The target was subunit D of a bacterial V-type ATP synthase, part of the central stalk of that rotary enzyme. The site was a helical surface where hydrophobic side chains lay among charged ones.

Target sequence: MEMAIMNVSANRMNMMRLRQRMEIARKGHKLLKDKQDELMRNFLEIVEEIKGLRSRTESVLVEALRRFTVVTGAMSKQEIEGTFVIPPVRAKVDVQSARLLNLRVPQFEVEFEGEGISYSLADTPAELDEVMKAMAEALKLMVKLAETEKKLELLAKEIDTTRRRVNALEYVMIPDLKDTIRYIRMKLEELERANLTRLMKVKDIIAEKRGY

Starting minibinder, 67 residues: SNPNVVKFTPFKKKVIEDPLKTATIDEIEIYIQAYREMLAFSDDPERRENLQKSLDLFEKELKRRRQ

A model of the two together, with the target as the first chain:
């Protein structure tokens, strides 16, 4: 009697502990699933941003190159070489770190440095200044495109990492816990049925001795 | 089928190994504790073998990270 009661109590305690483990796993699964959904929404938004940015970058670059070809087509080979021996403008790219959904992503800033007035510019077509401004705009767009593409790459990696963790909880740990809890429940029902049968036999023996 | 036999989820090595590369130490410890508790009660030889294979993968990864 006492040993059977102790076995039932130990099995109930084990089942309760495993149910607590399953609740922790279910909460972790929900948190990871919510993170996955949020990462995916941001990923898809950036995909749409990249499409627009790529199209605009291509348009600006093609127009800048077309204008450059027209302007340089009116220049001799020596004029072209003399004009570009010392660049009038330099570009610098600063790399900073920013956060996106707890990820560290790069943020690029483009700076242009150039001299003001020069007497040598009096010999160059005025359209060349406009071409150089268009090239600078194209460069800014290309840098922004590169920044955005890196964000997308980092998001894709985090989505894959998060998906694998979700899969381990969903297809391995939670099912293993469910199977074990079901097994313990079956064992408890079996033990309880056996104990009830013993008590009914004792009750029948007592009733027989009293002549009922 | 047999109504008195519980069907257990089979061992899935790849599904366990892939997330271990990116799981935190805290997550791996939670997995280890859960599997130790399941093993403490399970008496079916096939079930014990599958649970032990999973636990061995978790413990191996934890040892690797602590070295």
């Amino acid at each position: 009697m006492e040993m059977a009661i102790m076995n039932v109590s130990a099995n109930r305690m084990n089942m309760m502990r495993l149910r607590q483990r399953m609740e922790i796993a279910r909460k972790g699964h929900k948190l990871l699933k919510d993170k996955q959904d949020e990462l995916m929404r941001n990923f898809l938004e950036i995909v749409e941003e990249i499409k627009g940015l790529r199209s605009r970058t291509e348009s600006v670059l093609v127009e800048a190159l077309r204008r450059f070809t027209v302007v340089t087509g009116a220049m001799s080979k020596q004029e072209i070489e003399g004009t570009f021996v010392i660049p009038p403008v330099r570009a610098k790219v600063d790399v900073q770190s920013a956060r996106l959904l707890n990820l560290r992503v790069p943020q690029f800033e483009v700076e242009f440095e150039g001299e003001g007035i020069s007497y040598s510019l009096a010999d160059t077509p005025a359209e060349l200044d406009e071409v150089m401004k268009a090239m600078a705009e194209a460069l800014k767009l290309m840098v922004k495109l590169a920044e955005t593409e890196k964000k997308l790459e980092l998001l894709a990696k985090e989505i894959d990492t998060t998906r694998r963790r979700v899969n381990a909880l969903e297809y391995v740990m939670i099912p293993d816990l469910k199977d074990t809890i079901r097994y313990i429940r079956m064992k408890l029902e079996e033990l309880e049925r056996a104990n009830l049968t013993r008590l009914m036999k004792v009750k029948d023996i007592i009733a027989e001795k009293r002549g009922y | 089928s047999n109504p008195n036999v519980v069907k257990f989820t089979p061992f899935k090595k790849k599904v366990i190994e892939d997330p271990l590369k990116t799981a935190t130490i805290d997550e791996i410890e939670i997995y280890i504790q859960a599997y130790r508790e399941m093993l403490a009660f399970s008496d079916d030889p096939e079930r014990r073998e599958n649970l032990q294979k999973s636990l061995d993968l978790f413990e191996k990864e934890l040892k690797r990270r602590r070295q």

Nothing here was measured: the structures were predicted, and every statement about binding was inferred from them. Each candidate was made from, and compared with, the best design up to that point, called the baseline.

Candidate 1, Y31E/R47A, gave a large predicted loss. In the baseline, Y31 on binder helix 2 lay against target L169 and M173, while R47 on helix 3 formed a salt bridge with target D176 and hydrogen bonds to its backbone and to T180. The variant could not be placed reliably. An acid facing hydrophobic residues and the removal of arginine's polar contacts were both plausible causes.

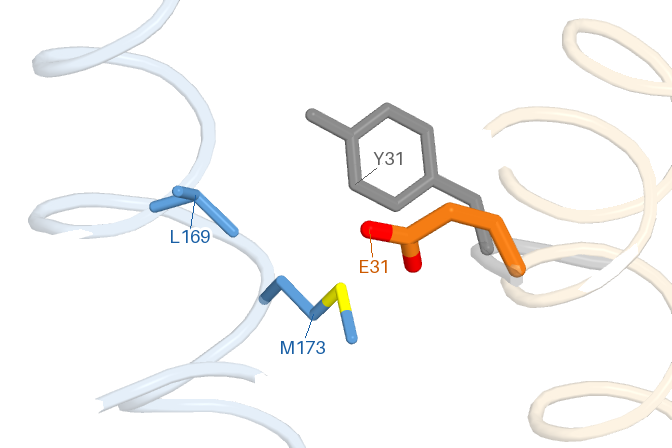
Y31E overlaid on the baseline pose near target L169 and M173, with the old side chain gray, the new one orange and target residues blue. Throughout, dashed lines are the polar contacts of just the one model drawn; the text follows the consensus of the predictions, so the two can differ.

Candidate 2, M38Y, was strongly disfavored by the calculation. M38 on binder helix 2 had nestled among target D176, L177 and T180. No dependable pose emerged for the variant, but a rigid ring was probably too bulky for a space that a flexible methionine could fill.

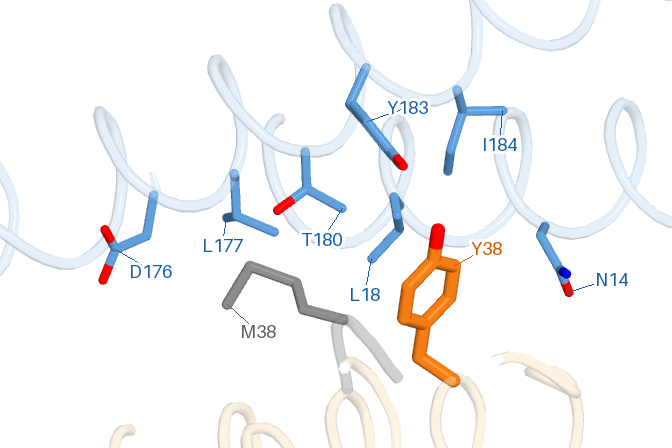
M38Y overlaid on the baseline pose, with target L18, D176, L177 and T180 among the residues shown.

Candidate 3, D18Y/Y31M, was expected to be a weaker binder. It removed the charge that paired D18 on binder helix 1 with target R164, along with the ring that covered target L169 and M173. Either could have mattered, and the new contacts were uncertain.

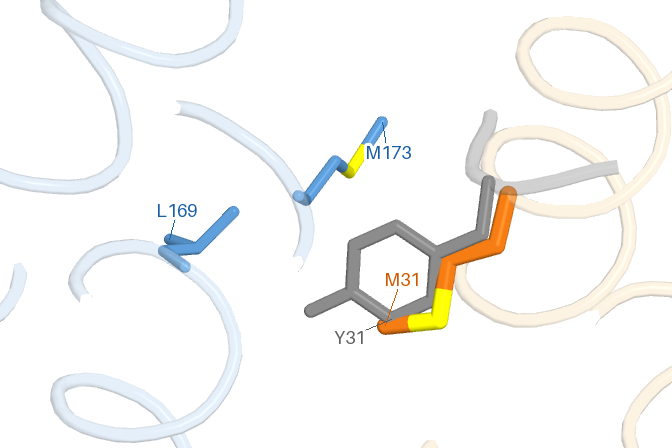
Y31M beside target L169 and M173.

Candidate 4, Y35R/D43F, produced a large predicted loss. Y35 on binder helix 2 had touched target M173 and hydrogen-bonded to D176, and binder loop residue D43 had hydrogen-bonded to target Y183. Phenylalanine cannot make that bond, and arginine may have been ill suited to the nearby methionine, though no reliable pose was available to check.

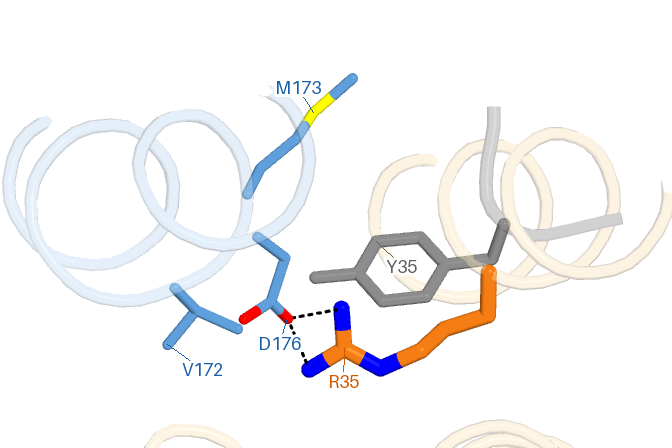
Y35R with target V172, M173 and D176.

Candidate 5, F8R, was disfavored by the calculation. F8, in the binder's N-terminal loop, had rested on target D179 and Y183. Arginine could in principle pair with that aspartate, but the variant's placement was unresolved. In this baseline, a ring apparently served better than a complementary charge.

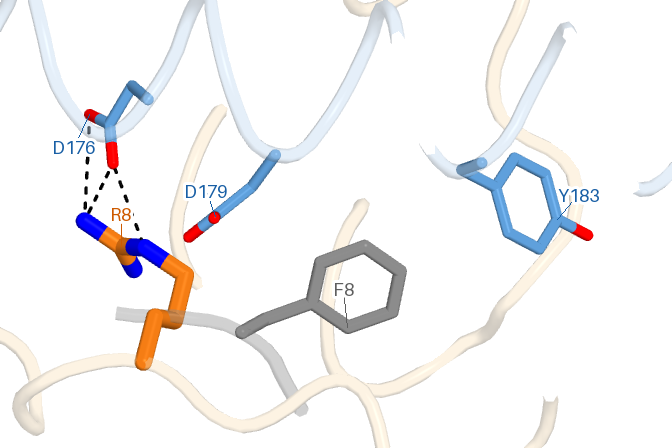
F8R near target D176, D179 and Y183.

Candidate 6, E37Y/F41H, was expected to be a much weaker binder. On binder helix 2, E37 had formed a salt bridge with target R21, and F41 had leaned on target N14 and I184. The model found no convincing arrangement for the variant. Losing the charge pair, making the ring more polar, or both may have been responsible. The starting design remained the baseline.

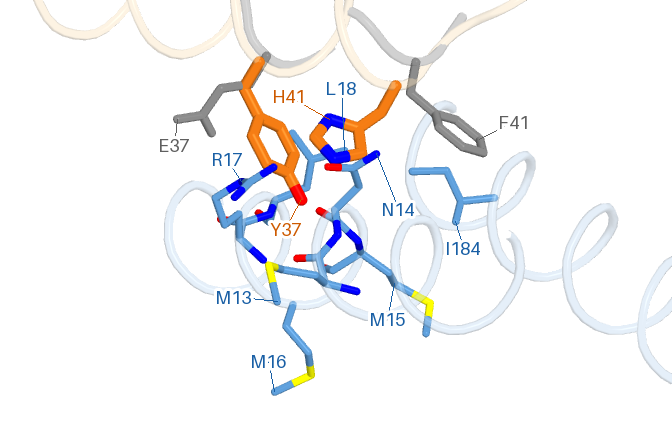
E37Y/F41H overlaid on the baseline pose, near target residues including N14, R17, L18 and I184.

Candidate 7, T9K/S42V, gave a large predicted gain. In the loop after binder helix 2, S42 had only grazed target T180, whereas V42 sat against target Y183. In the N-terminal loop, T9 had touched target P175 and hydrogen-bonded to D179, but K9 found no lasting partner.

Other contacts shifted too. Binder Y35 gained a hydrogen bond to the backbone of target V172, binder M38 reached target L18, and binder T22 met target R164. Binder F8, V15 and P19 lost their packing against target Y183, V172 and R165, respectively. A nonpolar valine against an aromatic ring was a plausible source of the gain, but neither change was tested alone. Both were carried into the new baseline.

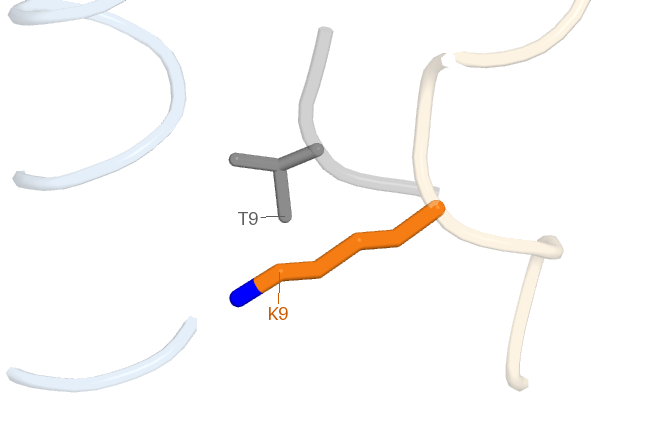
T9K, with the earlier binder overlaid on the new pose and no target residue near enough to draw.

Candidate 8, Q33N/A34I, was heavily disfavored by the calculation. On binder helix 2, Q33 had lain against target R21, a contact the shorter asparagine did not hold. A34 had just brushed target R21 and M173, while I34 pressed on R21 and L177. Binder K12 and V15 gained contacts, but binder T22 parted from target R164, binder Y31 from target L169, and binder Y35 from the backbone of target V172. The larger isoleucine may have wedged its neighbors out of position, although its effect could not be separated from that of Q33N.

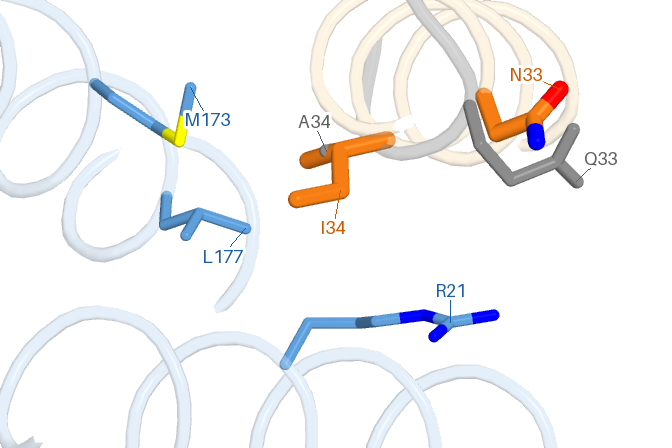
Q33N/A34I with target R21, M173 and L177.

Candidate 9, F58D, resulted in a large predicted loss. F58 on binder helix 3 had made only glancing contact with target V172, and the variant had no trustworthy pose, so the contacts did not explain the result. The ring may have supported the binder's own fold, a role a small charged side chain would fill poorly.

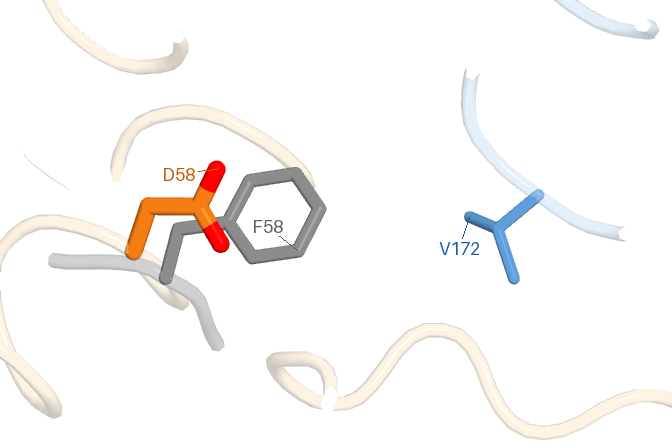
F58D overlaid on the baseline pose near target V172.

Candidate 10, E27L/M38R, was expected to be a far weaker binder. E27 on binder helix 2 had formed a salt bridge with target R165, which leucine cannot do. Binder M38 had filled the space among target L18, D176, L177 and T180. The variant could not be positioned with confidence. As with M38Y, a larger and more polar side chain may have fitted that space badly, but here the lost charge pair could also have contributed.

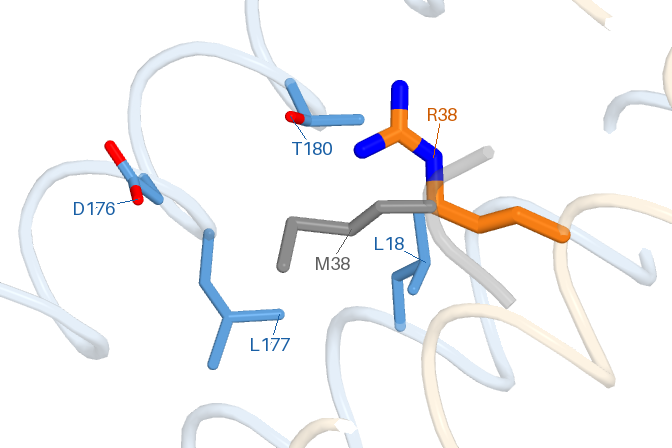
M38R overlaid on the baseline pose among target L18, D176, L177 and T180.

Candidate 11, Y35F, brought a large predicted loss. Binder Y35 had contacted target M173 and D176 and hydrogen-bonded to both D176 and the V172 backbone. Only its hydroxyl was removed, yet the binding pose became uncertain. This suggested that a ring at this position needed its polar tip to sit well beside the aspartate.

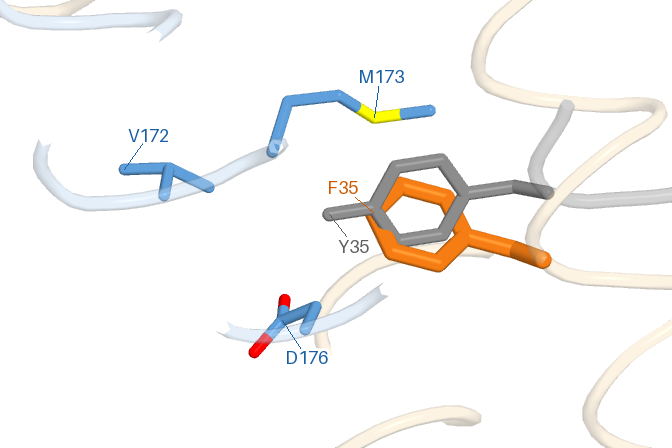
Y35F beside target V172, M173 and D176.

Candidate 12, F41V/R47V, was strongly disfavored by the calculation. Binder V41 still touched target N14, L18 and I184, as F41 had, though with a smaller side chain. Binder R47, which in this baseline paired with target D179 and lay along Y183, gave way to a valine with no consistent contact. Binder Y35 also lost its bond to the target backbone, and binder M38 and D44 lost their packing against target L18 and Y183, respectively. The two shorter side chains may together have loosened this end of the interface.

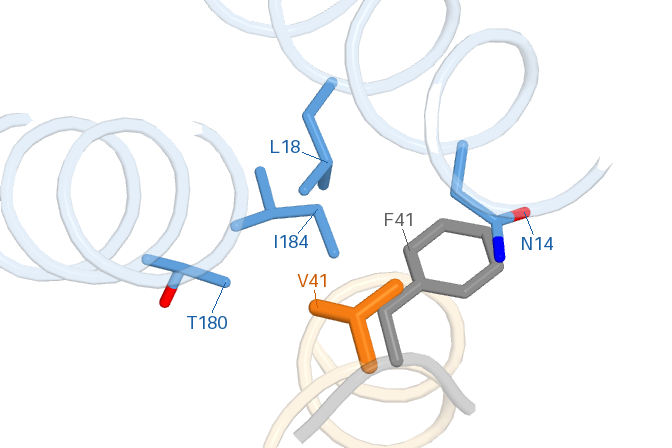
F41V with target N14, L18, T180 and I184.

Candidate 13, P19F, was expected to be a stronger binder. P19 on binder helix 1 had touched target R164 and A168, and F19 lay against R165 and A168. Binder V6, F11 and K12 picked up contacts with target D179, Y171 and V172, respectively, while binder Y31 lost target L169 and binder D43 lost a salt bridge to target K187. The broad ring probably covered the alanine and the arginine's aliphatic stem better than proline did. P19F joined the baseline.

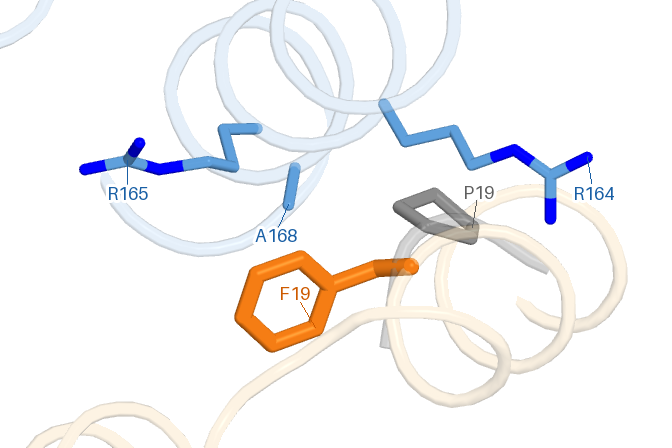
P19F near target R164, R165 and A168.

Candidate 14, K21Q/Y35M, left predicted binding about the same. On binder helix 1, K21 had placed a positive charge close to target R164, and Q21 replaced that pairing with a hydrogen bond. Binder M35 only skimmed target V172 and D176, giving up the tyrosine's hydrogen bonds. Relief of repulsion may have offset that cost, or flexible methionine may have been easier to accommodate than the phenylalanine tried on the previous baseline. Neither change was kept.

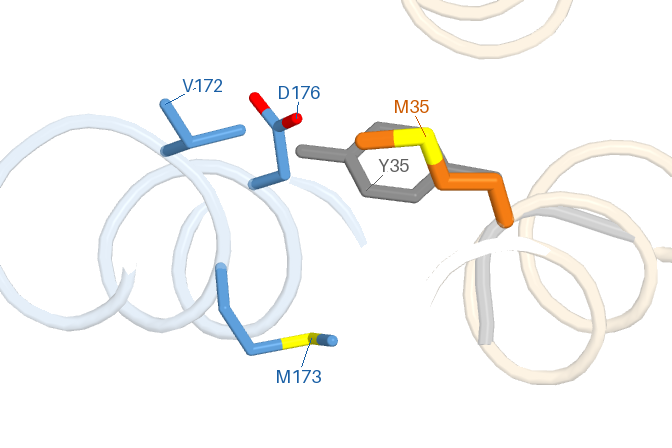
Y35M beside target V172, M173 and D176.

Candidate 15, K12Y, was roughly neutral in the calculation. K12 on binder helix 1 had touched target V172 and formed a salt bridge with D176. Y12 instead lay against target Y171 and V172 and hydrogen-bonded to the Y171 backbone, while binder K21 lost its packing against target R164. One set of contacts appeared to substitute for the other, and the baseline was retained.

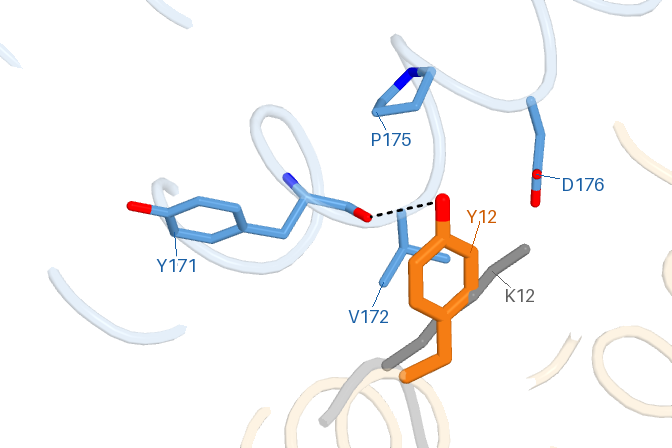
K12Y with target Y171, V172, P175 and D176.

The best design overall was candidate 13, carrying T9K/P19F/S42V. It had a confidently modelled interface and was expected to be a much stronger binder than the start.

Final sequence: SNPNVVKFKPFKKKVIEDFLKTATIDEIEIYIQAYREMLAFVDDPERRENLQKSLDLFEKELKRRRQ

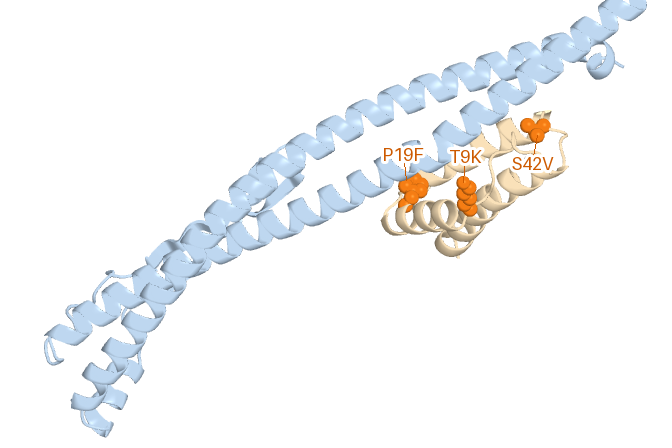
The final complex, with the target pale blue, the binder pale orange and the side chains of T9K/P19F/S42V as orange spheres.

The predictions favored an interface centered on binder helix 2: flexible, hydrophobic M38 between target L18 and L177, and Y35 with its hydroxyl bonded to target D176 and the V172 backbone. On helix 1 they preferred an aromatic F19 to proline against target R165 and A168. Evidence from paired changes, and so less certain, supported nonpolar V42 against target Y183, rings at binder positions 31 and 41, a small residue at 34, and salt bridges from binder E27, E37 and R47 to target R165, R21 and D179, respectively. Binder position 12 accepted either lysine or tyrosine.

The calculations argued against bulky polar residues at binder position 38, phenylalanine at 35, and a charge in place of F58 or, in the starting design, F8. Methionine at 35 was tolerated alongside K21Q, but was never tested alone.